Biochemist: An aspartate sits in a target loop, with an arginine just beyond it and a leucine-rich helix just before. It belongs to a thioesterase domain-containing protein from a Syntrophomonadaceae bacterium, and our binder is a nanobody.

The target, possibly one domain of the protein: MRDIPVLKTTSINLKHLGVGNVGIEMMVAKEFENSRGVLHGGLIATLADTAMGLSMLTLDFRGVTLELNINYLAPVQIGAKLTAQGQVLHAGTNTLIAEASVYNDEQVLVAKSRGTFFRSKR

The starting nanobody: QVQLVESGGGLVQAGGSLRLSCAASGIPLSYSITAWYRQDPGKQRALVARILVTGETKYDDSVKGRFTISRDNAKNTVHLQMNSLKPEDTAVYYCNALEILGMEEYWGQGTQVTVSS

In silico complex, binder last:
Amino acid sequence: MRDIPVLKTTSINLKHLGVGNVGIEMMVAKEFENSRGVLHGGLIATLADTAMGLSMLTLDFRGVTLELNINYLAPVQIGAKLTAQGQVLHAGTNTLIAEASVYNDEQVLVAKSRGTFFRSKR
Amino acid sequence: QVQLVESGGGLVQAGGSLRLSCAASGIPLSYSITAWYRQDPGKQRALVARILVTGETKYDDSVKGRFTISRDNAKNTVHLQMNSLKPEDTAVYYCNALEILGMEEYWGQGTQVTVSS
Repeated sequence: MRDIPVLKTTSINLKHLGVGNVGIEMMVAKEFENSRGVLHGGLIATLADTAMGLSMLTLDFRGVTLELNINYLAPVQIGAKLTAQGQVLHAGTNTLIAEASVYNDEQVLVAKSRGTFFRSKR
Repeated sequence: QVQLVESGGGLVQAGGSLRLSCAASGIPLSYSITAWYRQDPGKQRALVARILVTGETKYDDSVKGRFTISRDNAKNTVHLQMNSLKPEDTAVYYCNALEILGMEEYWGQGTQVTVSS
């Protein structure tokens, strides 16, 4: 369970749960600012990974990340509200592919992510 | 503090029915994957039934058609309706919950079910 303390400190709110999809939101607080005065890119990646992980759990797929790719498409200001949409694209027996889209409060796509996950034997 | 409390176990004749209940406090079961496990003496706990956050249910093959898992979000409880009980269903039954946002797993203390022939 990576980043549990980060999840608690980010105050992520669950917006919806569907079959193979999820919506979550997070407020960008000042303590997440990097040394250059902008949001740390790792926090955006964590939000995307969380959205994909929750979307997998709606299908009872528990797994570990094998690969995660993310493209940062726009800067994120401190104080913005981020919304992440997670969607399962393919659920195989042992592998799952999901994507996440991260939007700011102006509905601008600020990051796009895709991940490959391997089923845990639990 | 999170707590899961099972009830409804006991002694029942073969062919009879029991309804197990699990009351949760400290977490909402609507954001949890909840399950019933059972354990024979000297063996590992085995999954009996699971209900997902979406409400989808899954059952071990040995109980399909006889057992039904359900969740009441308003009362924050999960239930196991056990019909057509057999002596091999005799076990300690445990309530289990996985809270999905924090990925925290919780267990109850267990309730004994004994099915007499």

Structural biologist: That aspartate is D60, numbering each chain sequentially rather than by an antibody scheme. All structures and binding effects here are computed, not measured. Each candidate is compared with the reference, the best design so far.

Biochemist: The binder's I33, in CDR1, grazes target L57, D60 and R62. What does I33Y do?

Structural biologist: Computed binding goes down sharply, and no reliable pose emerges. Perhaps the ring needs more room than this spot offers.

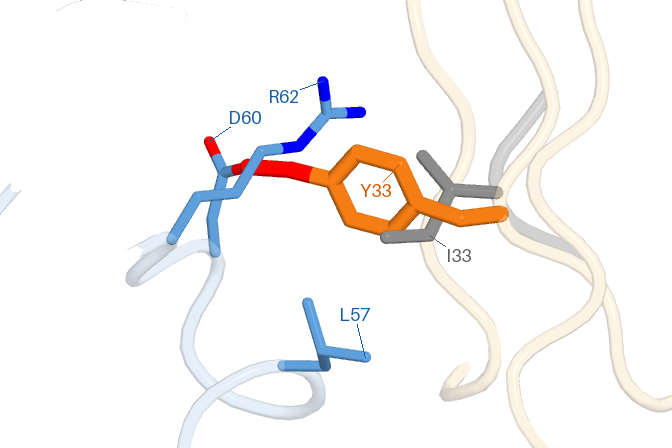
I33Y is shown near target L57, D60 and R62, with the old side chain gray, the new one orange and target residues blue. Only one of the repeated predictions is pictured each time, with dashes for its possible hydrogen bonds; the text follows the consensus of the predictions, so the two can differ.

Biochemist: What about L52V, T54A, G102I and E105D together? In CDR2, L52 rests on target D60 and T54 on T58. In CDR3, G102 has no steady partner and E105 pairs with target R122.

Structural biologist: The calculation strongly disfavors them, leaving the pose uncertain. Shorter side chains may lose their reach, but no substitution can be singled out.

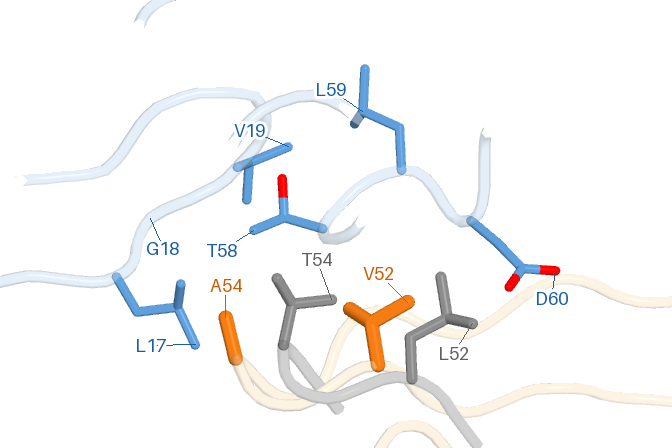
L52V and T54A are shown with target L17, G18, V19, T58, L59 and D60.

Biochemist: Take Y31W, R50L, L98V and G102R. Y31 lies against target L14, R50 forms a salt bridge with D60 near R62, L98 brushes R62, and G102 is free.

Structural biologist: This candidate ranks far lower and has no dependable pose. Leucine cannot replace that salt bridge, though the other substitutions may also contribute.

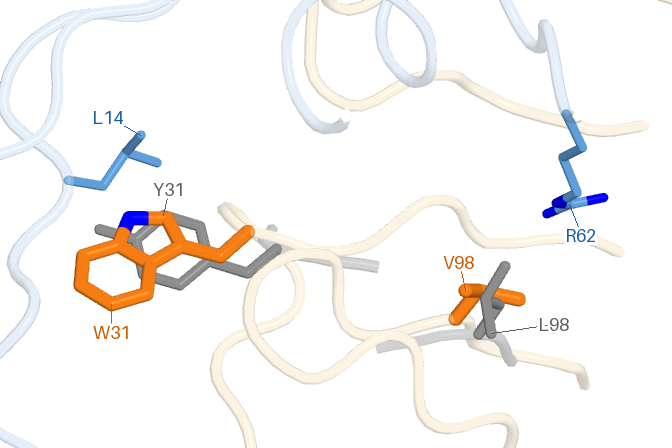
Y31W and L98V are shown with target L14 and R62.

Biochemist: And Y31R, I33P, T54I and I100T? We know the contacts of Y31, I33 and T54, while I100 sits against the target's helical L54 and L57.

Structural biologist: Predicted affinity decreases greatly, again without a trustworthy pose. Proline could distort CDR1 and threonine offers less hydrophobic surface, but their effects are not separated.

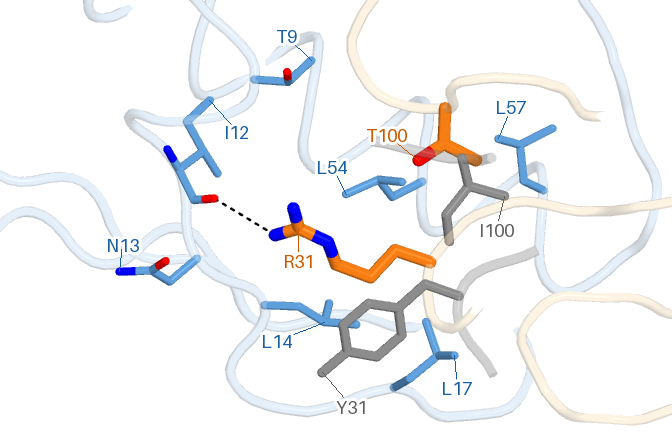
I100T and Y31R are shown with target T9, I12, N13, L14, L17, L54 and L57.

Biochemist: What about Y31Q alone, at the contact with target L14?

Structural biologist: The predicted effect is positive, so this becomes the reference. Q31 still touches L14, and the binder's T54 gains target V19. A slimmer, neutral side chain may let the loops settle better.

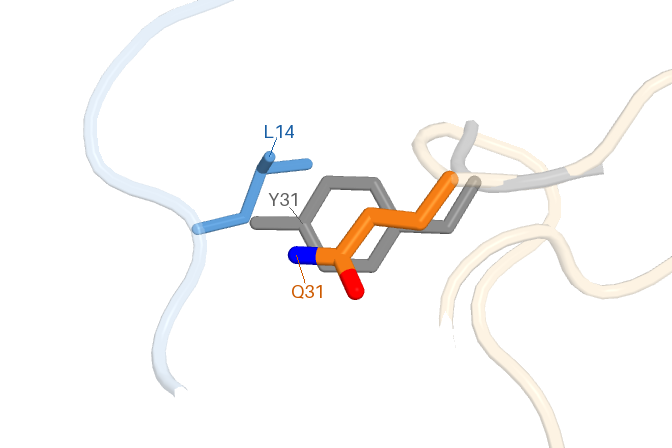
Y31Q is shown beside target L14.

Biochemist: R50D reverses the charge of a CDR2 residue that pairs with target D60 and lies near R62. How does it fare?

Structural biologist: It ranks much lower. D50 finds a salt bridge with target R122 but puts negative charge beside D60, while binder T54 loses V19 and I100 loses L17. Repulsion and the lost D60 pairing probably outweigh the new bridge.

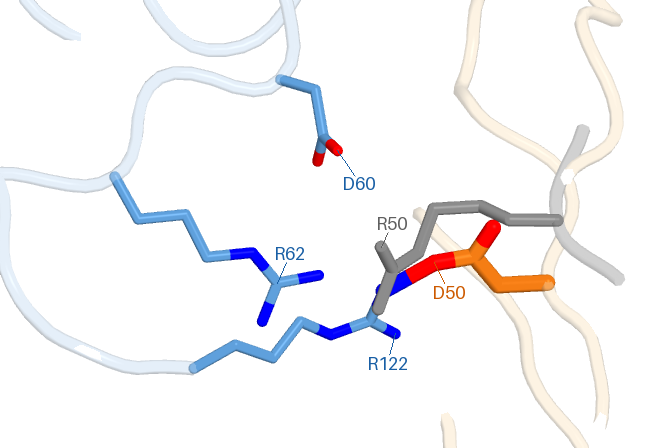
R50D is shown with target D60, R62 and R122.

Biochemist: And L52H, where the leucine leans on target D60?

Structural biologist: Computed binding drops steeply. H52 only skims target T58 and the pose shifts. Binder V53 and T54 leave T58, and new contacts, including E105 with target R62, do not compensate. Leucine's shape may help seat CDR2.

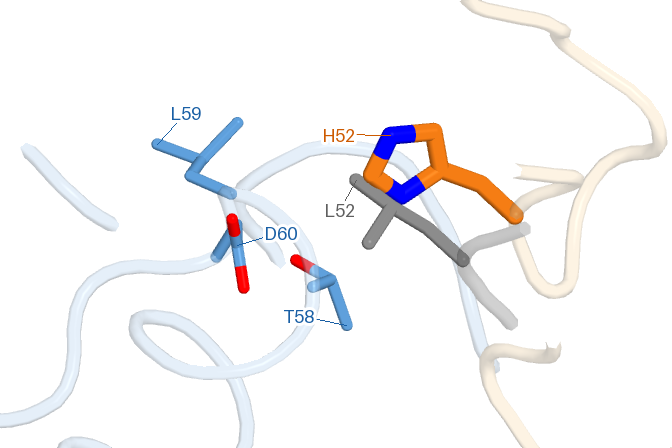
L52H is shown with target T58, L59 and D60.

Biochemist: The binder's K58 also forms a salt bridge with target D60. What follows from K58Y?

Structural biologist: Predicted affinity decreases. Y58 has no stable target contact, so the lost charge pair is the likely cost.

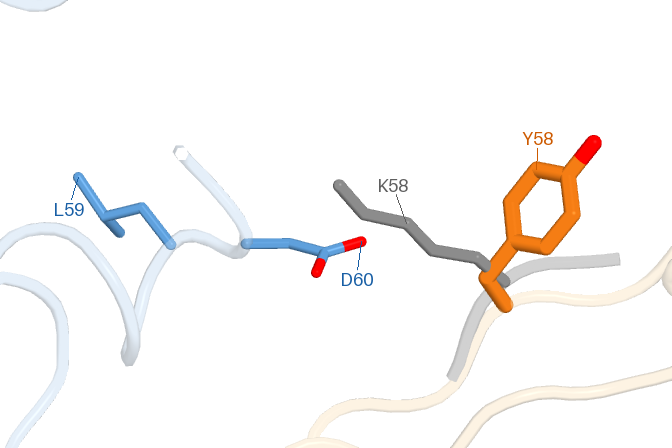
K58Y is shown with target L59 and D60.

Biochemist: R50Q removes the charge that both pairs with target D60 and crowds R62. Which matters more?

Structural biologist: Apparently the pairing, since the calculation disfavors it. Q50 makes only glancing contact with either. Neutralizing this position costs less than reversing it, as a charge interaction would suggest.

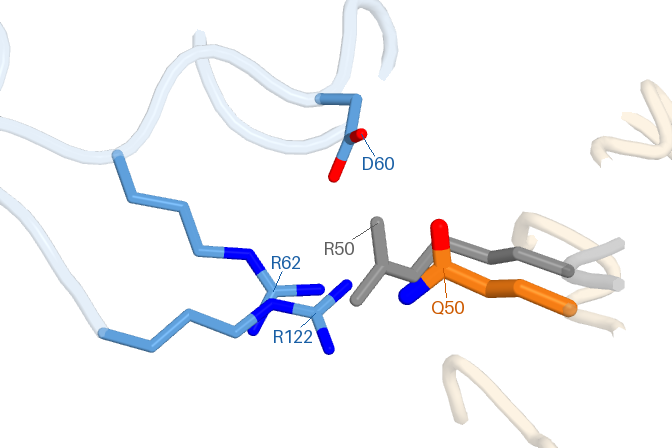
R50Q is shown with target D60, R62 and R122.

Biochemist: In CDR3, L98 just reaches target R62. What does L98I do?

Structural biologist: The predicted effect is negative. I98 touches R62 just as lightly, so the contacts do not explain the loss.

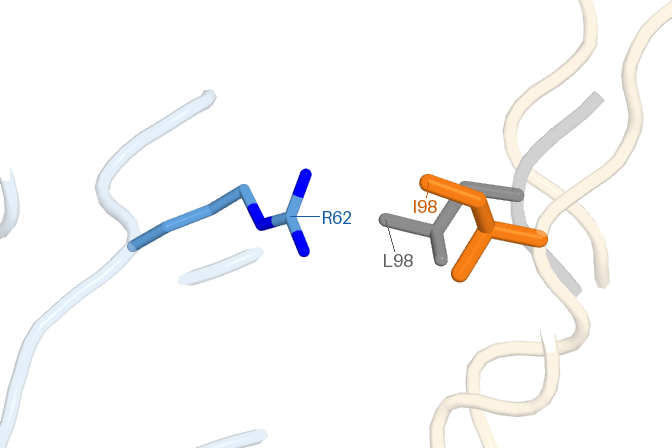
L98I is shown beside target R62.

Biochemist: L52K puts a positive charge where leucine meets target D60. What happens?

Structural biologist: Computed binding falls a long way, and no convincing pose remains. As with histidine, leucine's fit seems hard to replace, even with a charge that complements D60.

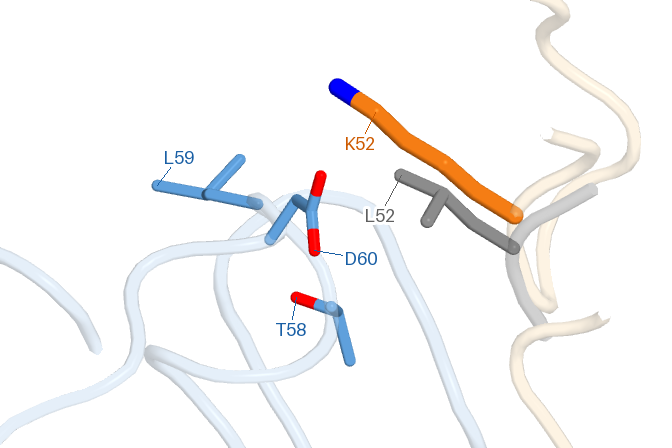
L52K is shown with target T58, L59 and D60.

Biochemist: And L98F, at that light contact with target R62?

Structural biologist: Predicted affinity increases, and it joins Q31 in the reference. F98 lies against target L57 and R62, plausibly filling space that leucine and isoleucine leave open. Binder E105 gains a bridge to K121, although T54 loses T58, I100 loses L17 and M103 loses L57.

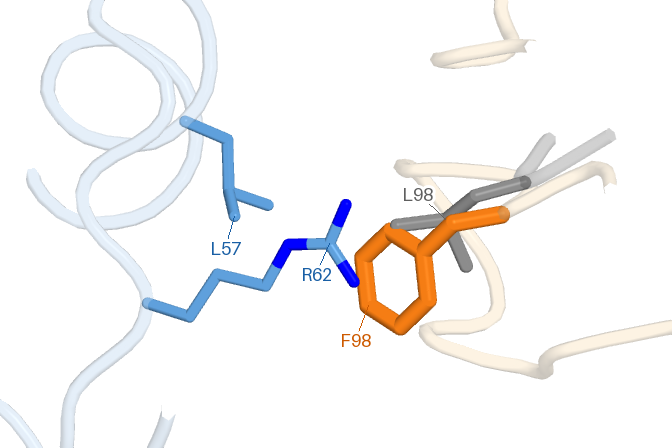
L98F is shown with target L57 and R62.

Biochemist: The binder's T54 now rests on target V19. What about T54V?

Structural biologist: It ranks about level, so the reference keeps threonine. V54 spreads over target L17, G18 and V19, but E105 loses K121. The changes may offset each other.

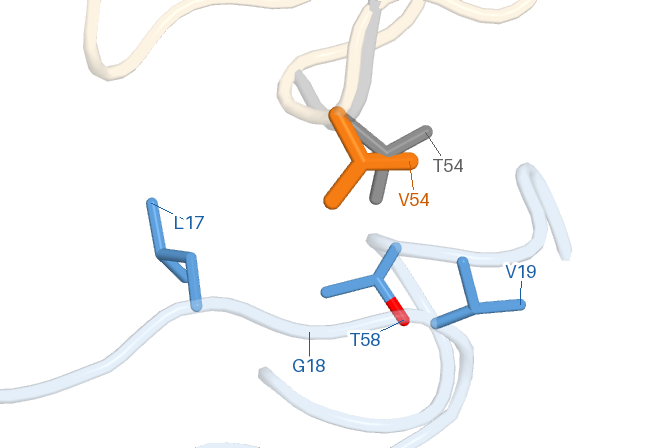
T54V is shown with target L17, G18, V19 and T58.

Biochemist: L101, in CDR3, now hardly meets target L54. How does L101F compare?

Structural biologist: It ranks lower. F101 engages target L14 and L54, but Q31 loses L14 and E105 loses K121. The ring may displace a neighbor as it makes its own contacts.

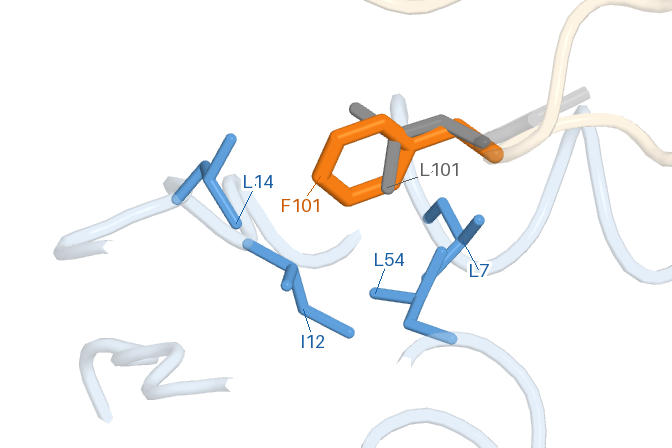
L101F is shown with target L7, I12, L14 and L54.

Biochemist: What of I100F, where isoleucine nestles against target L54 and L57?

Structural biologist: Computed binding goes down. F100 adds target L17, V22 and T58, yet Q31 loses L14, V53 loses T58 and E105 loses K121. The extra bulk probably unsettles the surrounding interface.

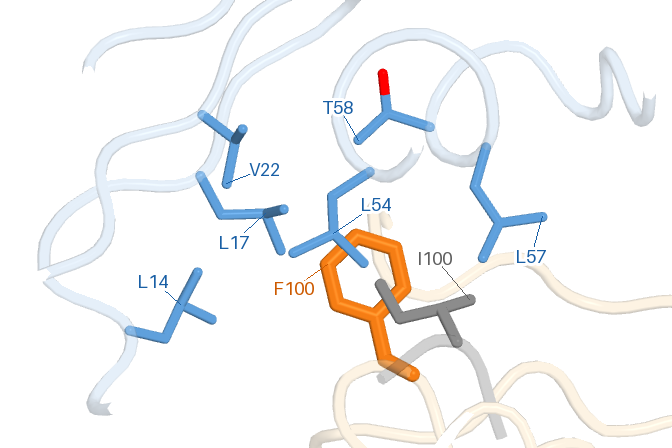
I100F is shown with target L14, L17, V22, L54, L57 and T58.

Biochemist: Consider R50K, I100Y, L101I and G102Q. R50 pairs with target D60, I100 touches L54 and L57, L101 grazes L54, and G102 lacks a steady partner.

Structural biologist: The set is disfavored by the calculation. K50 keeps the bridge, Y100 reaches L17 and hydrogen-bonds to the L54 backbone, I101 skims I12 and L54, and Q102's backbone hydrogen-bonds to target K8. However, V53 loses T58, T54 trades V19 for T58, and E105 loses K121. A ring at 100 may again be too bulky, though this candidate cannot establish that.

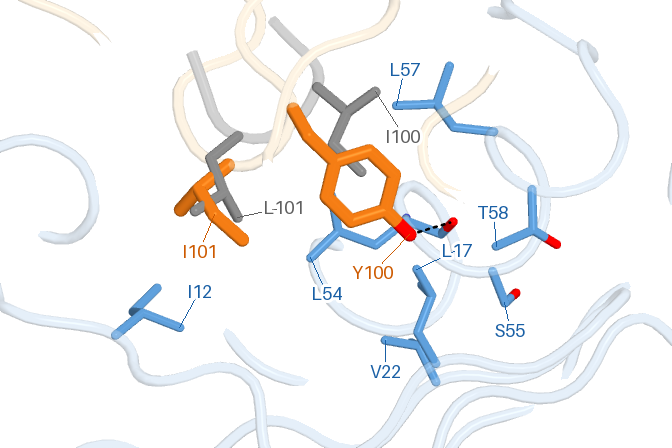
I100Y and L101I are shown with target I12, L17, V22, L54, S55, L57 and T58.

Biochemist: And L52S, V53F, I100T and G102D? L52 contacts target D60, V53 touches L17 and T58, I100 meets L54 and L57, and G102 remains free.

Structural biologist: The predicted effect is strongly negative, with no credible pose. Replacing L52 and I100 with small polar residues could weaken the packing, but the blame cannot be divided.

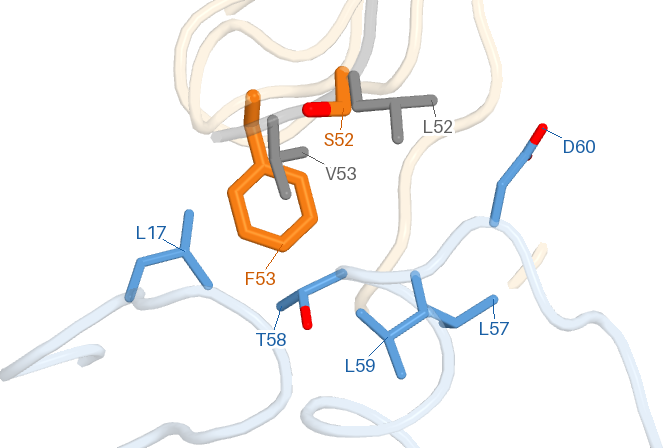
V53F and L52S are laid onto the earlier design's pose, with target L17, L57, T58, L59 and D60.

Biochemist: What about P28D, I33T, T54V and M103E? P28 has no steady contact, I33 brushes target L57, D60 and R62, T54 rests on V19, and M103 on I4.

Structural biologist: The calculation favors this candidate, making it the reference. D28 has no steady partner, T33 skims D60 and R62, V54 covers L17, G18, V19 and T58, and E103 lies against L57. T54V alone was neutral, so the gain presumably involves the other substitutions or their combination.

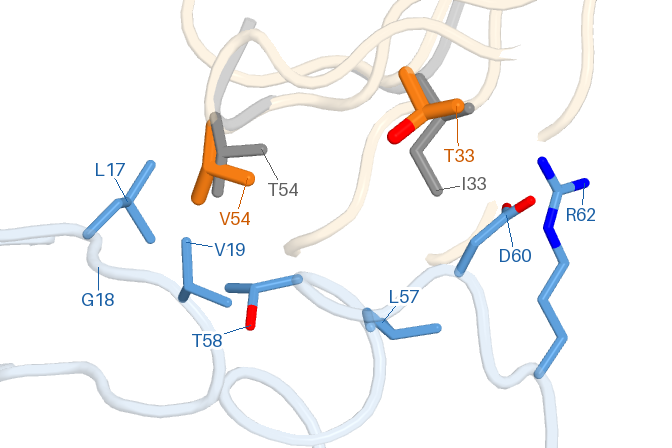
T54V and I33T are shown with target L17, G18, V19, L57, T58, D60 and R62.

Biochemist: Which design is best overall?

Structural biologist: That one, carrying P28D, Y31Q, I33T, T54V, L98F and M103E. It ranks far above the start and its modelled interface is confident, though real binding remains unknown.

Its sequence: QVQLVESGGGLVQAGGSLRLSCAASGIDLSQSTTAWYRQDPGKQRALVARILVVGETKYDDSVKGRFTISRDNAKNTVHLQMNSLKPEDTAVYYCNAFEILGEEEYWGQGTQVTVSS

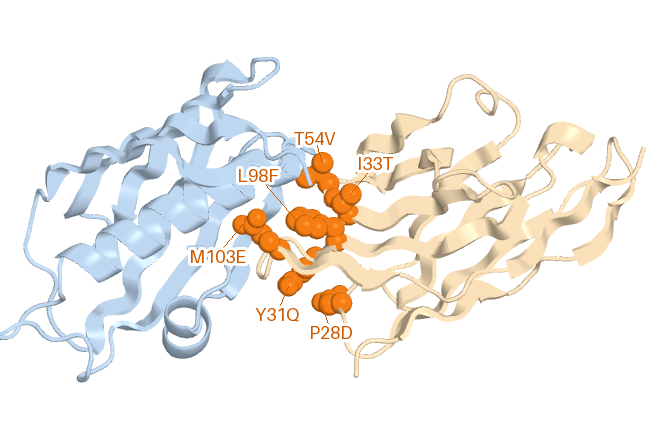
The final complex is shown with the target pale blue, the binder pale orange and side chains that differ from the start as orange spheres.

Biochemist: So what does this target want from a binder?

Structural biologist: The predictions favor positive side chains at binder positions 50 and 58 to pair with target D60, with leucine at 52 resting against it. They favor an aromatic ring at 98 against target L57 and R62, and glutamine over tyrosine at 31 beside L14. Aliphatic I100 and L101 cover the helical leucines, while V53 and V54 meet T58 and the stretch from L17 to V19, although threonine also serves at 54. In the final model, E105 pairs with target R62.

The predictions argue against removing the positive charges near D60, replacing L52, or putting aromatic rings at 33, 100 or 101. Extra contacts at one position are a poor guide when neighboring residues lose theirs.